# Shaping a minibinder against a DUF6881 domain

The target is a DUF6881 domain-containing protein from Thermoactinomycetaceae, possibly a single domain of it. Its binding site mixes aromatic side chains with acidic loops.

Target sequence: MAKEIATFTYVSVDWIHSHPDEPYKFFCELDSQRYETRKLVFYKNEAVGYASEHVEHLDFLSPEPYPDDLQYIFDQSNDYEVFVGTEIGKEVFELLWDRYVK

The starting design is a helical minibinder of 93 residues: SRRLREALREFRDSTDRLIDYWAEHPPSPWRYLQSVSRRARQLDHNFREIAADEGGPDAELAAELRGEWRPAAATGDPRRMLAAAERLLARVE

Binder helix 1 meets target S18, H19 and D21, and the following loop runs past target Q76, N78 and Y80. Helix 2 crosses target W15, E22 and F83 and continues to F60 and E56.

All structures and binding effects here come from prediction, not measurement. Each mutant is built on and compared with the reference, the best design so far.

## Helix 2 beside the acidic loop

Binder S35 hydrogen-bonds to target E22. Suppose we introduce S35→L: what happens to binding?

Predicted binding falls sharply, and the model cannot place the binder with confidence. Leucine adds bulk and cannot donate a side-chain hydrogen bond, so it probably suits this acidic spot poorly.

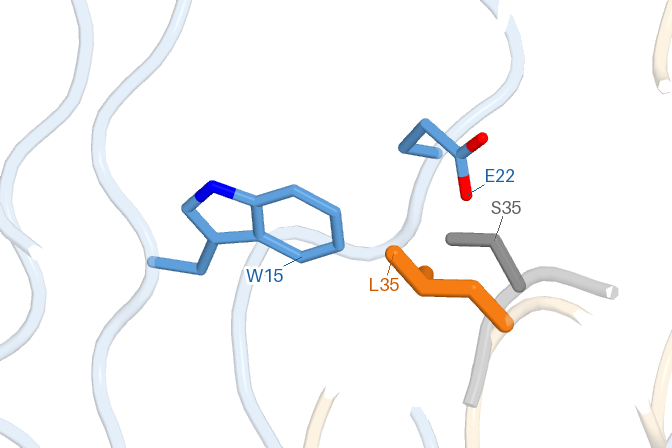
Binder S35→L near target W15 and E22, with the old side chain gray, the new one orange and target residues blue. The close-ups each come from a single predicted structure, whose polar contacts are dashed; the discussion ignores those that don't recur across predictions.

Should E24→A + S35→N + Q42→L be considered a downgrade? Binder E24 grazes target Y80, S35 bonds to E22, and Q42 rests against F60.

Yes, a large predicted downgrade, with no reliable bound structure. Asparagine can donate hydrogen bonds, so position 35 may need serine's small size too, although the other substitutions could be responsible.

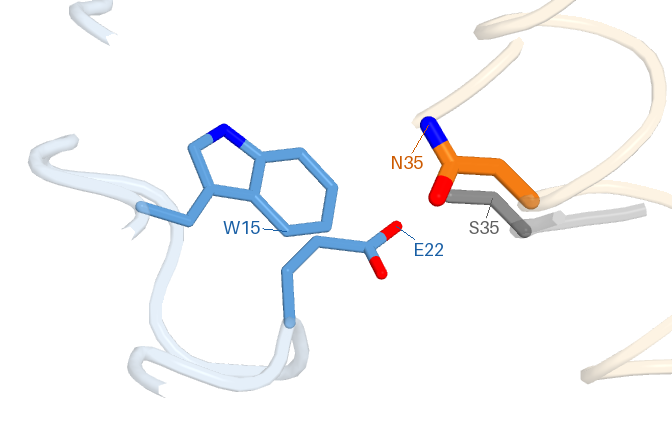
Binder S35→N beside target W15 and E22.

## Helix 1 and the supporting helices

Binder R17 forms a salt bridge with target D21, while L18 brushes H19 and E22, and E24 brushes Y80. Is R17→Q + L18→V + E24→Y an improvement?

No, it is a long step backward in predicted binding, and the binder's placement becomes uncertain. Losing the positive charge opposite D21 is one plausible cause.

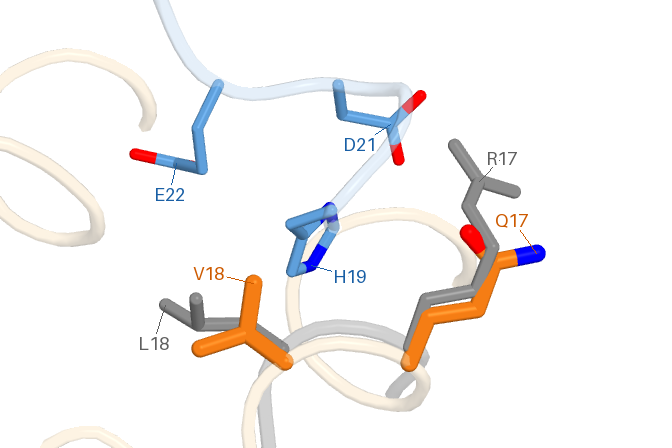
Binder R17→Q and L18→V, overlaid on the reference pose, with target H19, D21 and E22.

Is Y21→S + E24→T + R41→Y bad news for binding? Binder Y21 hydrogen-bonds to target S18 and lies against H19. E24 skims Y80, and R41 leans on F60 while bonding to the L61 backbone.

Yes, predicted binding suffers badly, and no convincing complex emerges. Two well-connected residues change together, so either could account for it.

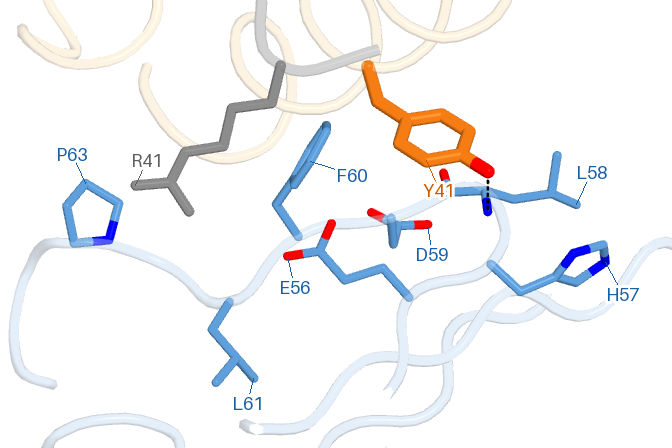
Binder R41→Y beside the target stretch from E56 to L61, and P63.

Binder F47, in helix 2, and A59 and L65, in helix 3, make no lasting contact with the target. Is F47→L + A59→P + L65→M worse at binding?

Yes, it is predicted to be worse, and its docking is uncertain. Interface contacts offer no explanation, but proline in a helix or altered internal packing might disturb the fold.

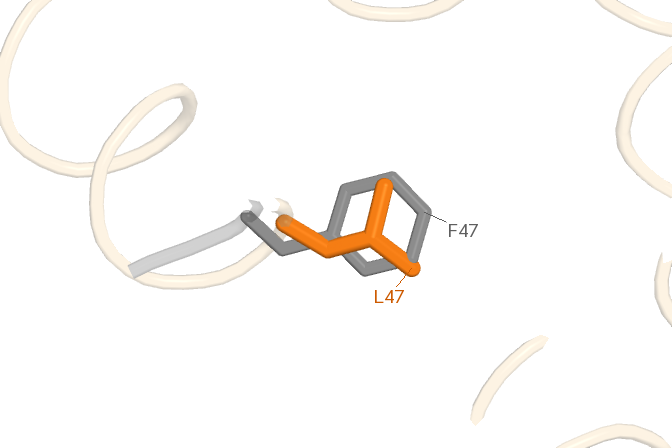
Binder F47→L, with no target residue close enough to draw.

## Helix 2 across the aromatic patch

Binder R31 presses against target W15 and F83 and forms salt bridges with E22 and E81. If we introduce R31→G, does binding go down?

No, predicted binding rises greatly, and this mutant becomes the reference. Glycine only grazes W15, E81 and F83, and binder Q34 loses its hydrogen bonds to target K39 and S62. However, binder S28 now packs against and bonds to target E81, and Y21 bonds to the H19 backbone. Arginine's bulk probably kept its neighbors from settling, at a cost greater than its salt bridges repaid.

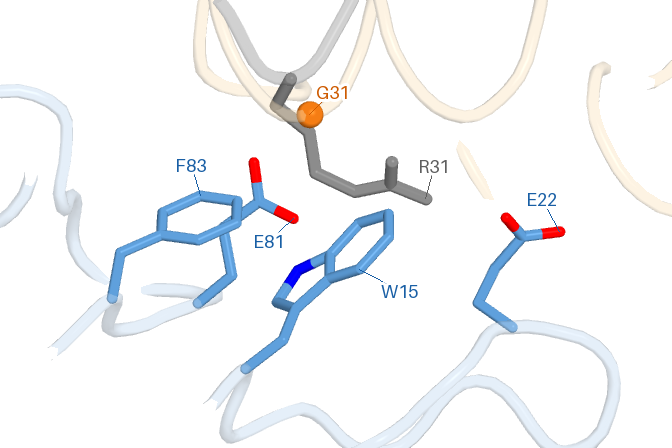
Binder R31→G with target W15, E22, E81 and F83.

Binder L33 touches target E64, Q34 now rests on W15, and R41 contacts F60 and the L61 backbone. What happens to binding with L33→M + Q34→I + R41→Q?

Predicted binding increases, and all three substitutions are carried forward. M33 and Q41 keep their predecessors' contacts, while I34 reaches target F83 as well as W15. A nonpolar side chain plausibly suits these rings better than an amide, though this mutant does not isolate it.

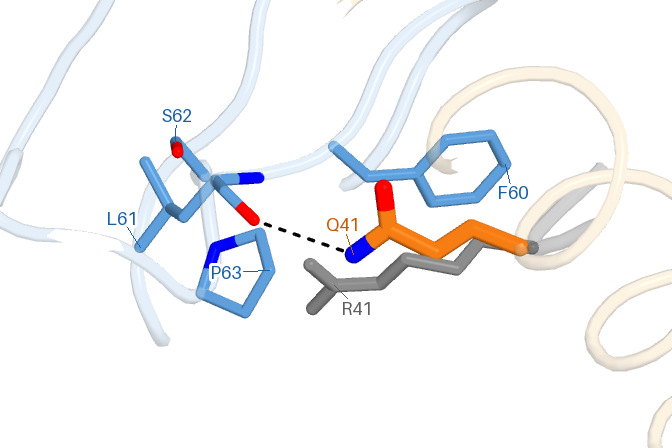
Binder R41→Q with target F60, L61, S62 and P63.

## The loop and its flanking helices

Should we count R17→Y + P26→V as a downgrade? Binder R17 pairs with target D21, while P26 sits against Y80 and bonds to N78 through its backbone.

Yes, a severe one in the prediction. V26 keeps proline's contacts, but Y17 trades the salt bridge for packing on target H19 and P20. Binder Y21 shifts its bond from the backbone of target S18 to the side chain, S28 loses its bond to the Q76 backbone, and W30 leaves Y66. Lost charge or a looser loop could be the cause.

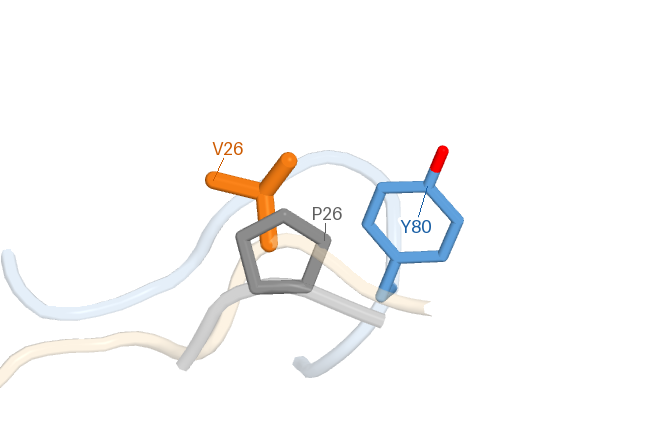
Binder P26→V next to target Y80.

Binder Q41 touches target F60 and bonds to the L61 backbone, whereas the terminal E93 has no regular partner. Does Q41→R + E93→Q improve on the reference?

No, predicted binding is on par, and the reference stays. Arginine makes the same contacts as glutamine, and Q93 stays out of the interface. This suggests that the earlier gain came from position 33 or 34 rather than 41.

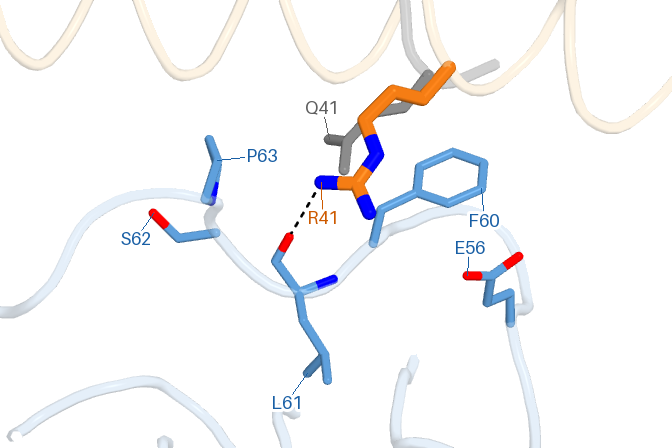
Binder Q41→R with target E56, F60, L61, S62 and P63.

Binder P27 makes only glancing contact with target N78 and E81. Is P27→V bad news?

Yes, predicted binding suffers heavily. Valine touches the same residues just as lightly, but binder S28 loses its bond to the target Q76 backbone, and I34 slips off F83. Proline restricts backbone rotation, so it probably matters by holding the loop in shape.

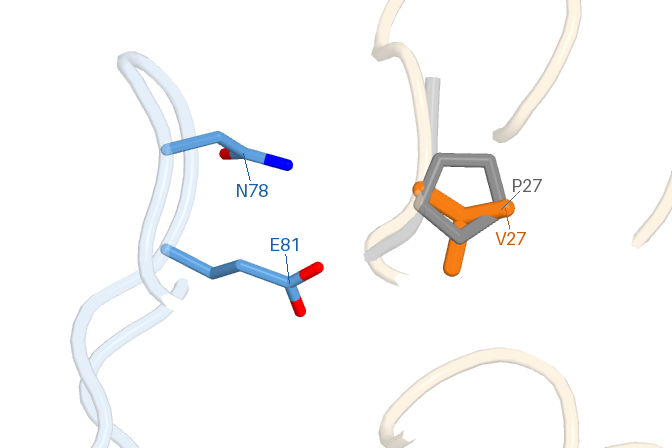
Binder P27→V near target N78 and E81.

Is H25→F + I34→Y + R39→A a poorer binder? In the reference, binder H25 lies against target Y80, I34 against W15 and F83, and R39 forms a salt bridge with E22.

Yes, it is predicted to be poorer. F25 keeps Y80. Y34 gives up F83, packs on target W15, P23 and F26, and bonds to D59, while binder R38 gains bonds to Y43, L58 and D59. These additions apparently fail to offset the losses, which include the R39 salt bridge and the bond from binder S28 to target Q76.

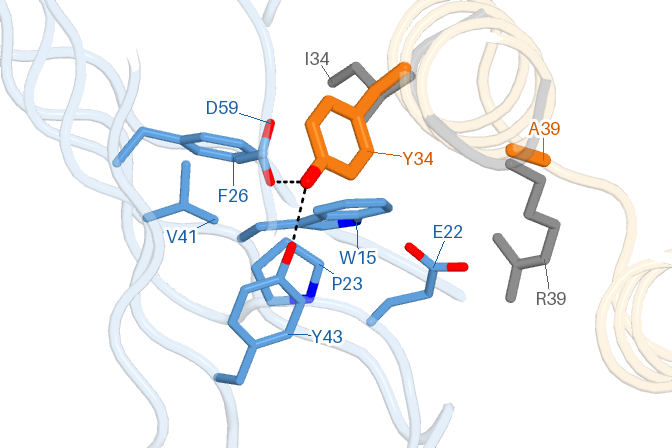
Binder I34→Y and R39→A among target W15, E22, P23, F26, V41, Y43 and D59.

## Around target H19 and W15

If we make R17→K + L18→K, does binding drop? Binder R17 pairs with target D21, and L18 lightly touches H19 and E22.

Yes, predicted binding drops steeply. K17 keeps the salt bridge and K18 adds one to target E22. Yet binder Y21 loses its packing on target S18 and its bonds to the S18 and H19 backbones. The new charge pair may pull helix 1 out of position.

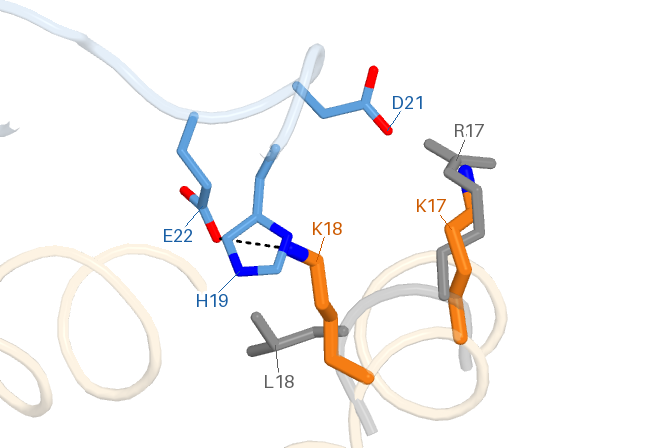
Binder R17→K and L18→K facing target H19, D21 and E22.

Binder L18 skims target H19 and E22, P29 skims Q76, and I34 lies on W15 and F83. What does L18→K + P29→F + I34→V do to binding?

It lowers predicted binding considerably. K18 packs on target H19 and pairs with E22, F29 reaches Y66, P67 and I73 and bonds to Q76 through its backbone, and V34 exchanges F83 for F26. Binder Y21 loses the same contacts as in the previous mutant, which casts suspicion on the shared K18.

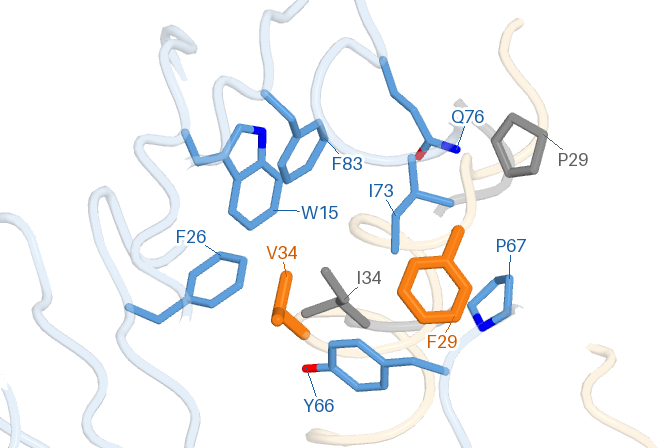
Binder P29→F and I34→V with target W15, F26, Y66, P67, I73, Q76 and F83.

Would Y21→W + S37→H + L65→F be a downgrade? Binder Y21 packs on target S18 and H19 and bonds to their backbones, S37 grazes P63, and L65 has no stable target contact.

No, the prediction is essentially a lateral move, so the reference stays. W21 keeps the packing without the hydrogen bonds. H37 rests on target P63 and bonds to the L61 backbone, while binder Q41 loses that bond and H45 loses its bond to E56. A large ring may be enough at position 21, unless H37 is compensating.

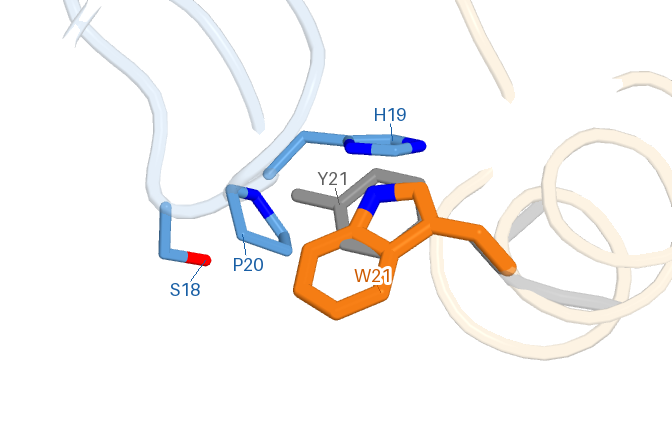
Binder Y21→W against target S18, H19 and P20.

Binder G31 sits just within reach of target W15, E81 and F83. I34 packs on W15 and F83, and R39 pairs with E22. Is G31→M + I34→A + R39→Q an improvement?

No, it is a major predicted setback, with no dependable binding mode. It refills position 31, trims a nonpolar contact and removes a charge, any of which could hurt.

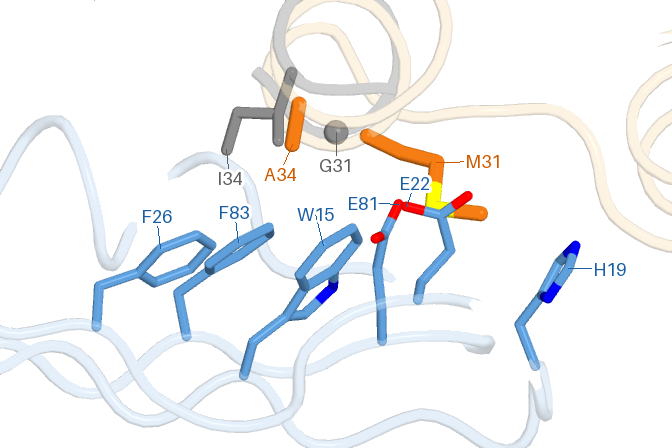
Binder G31→M and I34→A with target W15, H19, E22, F26, E81 and F83.

Is Y21→N bad news, given that binder Y21 packs against and bonds to both target S18 and H19?

Yes, predicted binding weakens. Asparagine keeps only the packing on H19. Since the tryptophan mutant held its own without the hydrogen bonds, the missing ring surface is a likely reason.

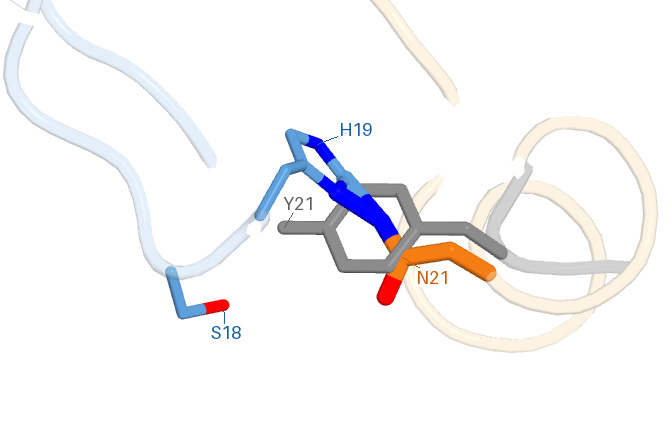
Binder Y21→N beside target S18 and H19.

## Along helix 2 and the loop before it

Binder R38 forms a salt bridge with target E22, bonds to the D21 backbone and rests on Y43. Binder H45 bonds to E56 and touches F60. Is R38→Y + H45→N worse at binding?

No, it is predicted to be better, and it becomes the reference. Y38 hydrogen-bonds to target K39 and D59 and packs on F60, while N45 keeps the bond to E56. The gain comes despite binder Q41 losing its bond to target L61 and R48 its salt bridge with E56. Tyrosine's ring and hydroxyl plausibly suit this mixed surface, although N45 may contribute.

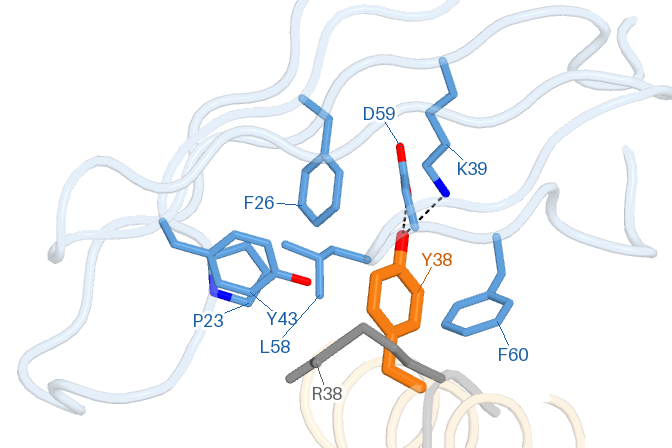
Binder R38→Y among target P23, F26, K39, Y43, L58, D59 and F60.

Binder W30 nestles among target Y66, Y72, I73, Q76 and F83. G31 brushes W15, E81 and F83, and N45 bonds to E56. With W30→L + G31→M + N45→I, does binding go down?

Yes, predicted binding goes far down, and the model finds no trustworthy arrangement. Leucine probably underfills the tryptophan's pocket, methionine may crowd position 31, and isoleucine has no side-chain donor for E56.

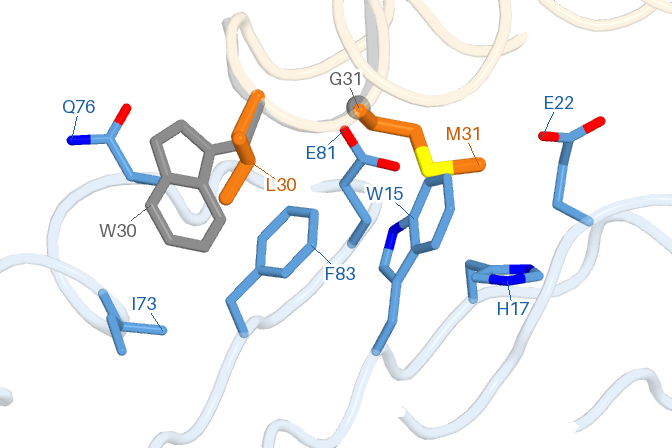
Binder W30→L and G31→M, overlaid on the reference pose, with target W15, H17, E22, I73, Q76, E81 and F83.

Binder Y21 holds target S18 and H19, while S28 bonds to the Q76 backbone and both packs against and bonds to E81. What happens with Y21→S + S28→H?

Predicted binding decreases sharply. S21 hardly reaches target H19. H28 bonds to the I73 backbone, keeps the main-chain bond to E81 and packs widely, but binder P26 leaves target Y80 and W30 leaves Q76. Histidine may wedge the loop outward, compounding the loss of the ring at 21.

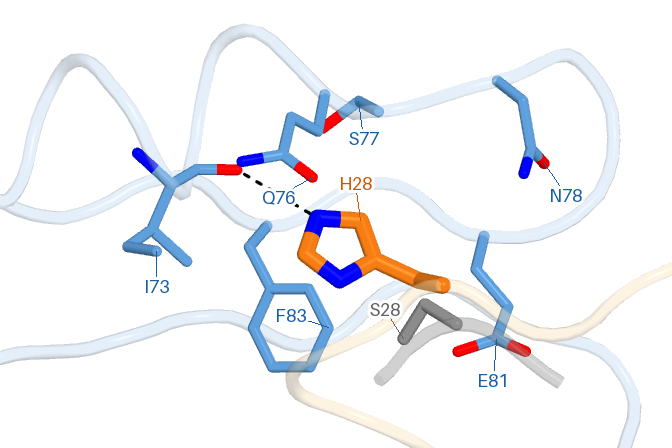
Binder S28→H with target I73, Q76, S77, N78, E81 and F83.

## What the target asks of a binder

The best design carries R31→G + L33→M + Q34→I + R38→Y + R41→Q + H45→N. It has a confidently modeled interface and is predicted to bind far better than the start.

Final sequence: SRRLREALREFRDSTDRLIDYWAEHPPSPWGYMISVSYRAQQLDNNFREIAADEGGPDAELAAELRGEWRPAAATGDPRRMLAAAERLLARVE

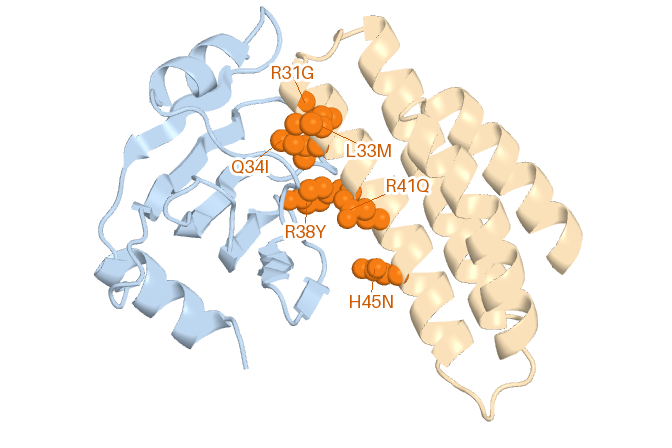
The final complex, with the target pale blue, the binder pale orange and side chains that differ from the start as orange spheres.

The predictions favor a nonpolar center, with binder W30 among target Y66, Y72, I73 and F83, and I34 on W15, F26 and F83. Between them, position 31 does best as glycine. The preceding loop favors proline at 27 and appears to suit P26 and a small hydrogen-bonding S28, which meet target N78, Y80, Q76 and E81.

At the edges, the predictions favor a large aromatic residue at binder 21 against target S18 and H19, and serine at 35 for E22. The best design also keeps R17 and R39 opposite target D21 and E22, and places Y38 by K39, D59 and F60, with N45 bonding to E56. Position 41 seems to accept glutamine or arginine.

They disfavor bulk at binder 31 or 35, a small residue at 21, replacing P27 with valine and, less certainly, lysine at 18. Although this surface is acidic, an extra salt bridge appears to be a poor trade when it displaces neighboring contacts.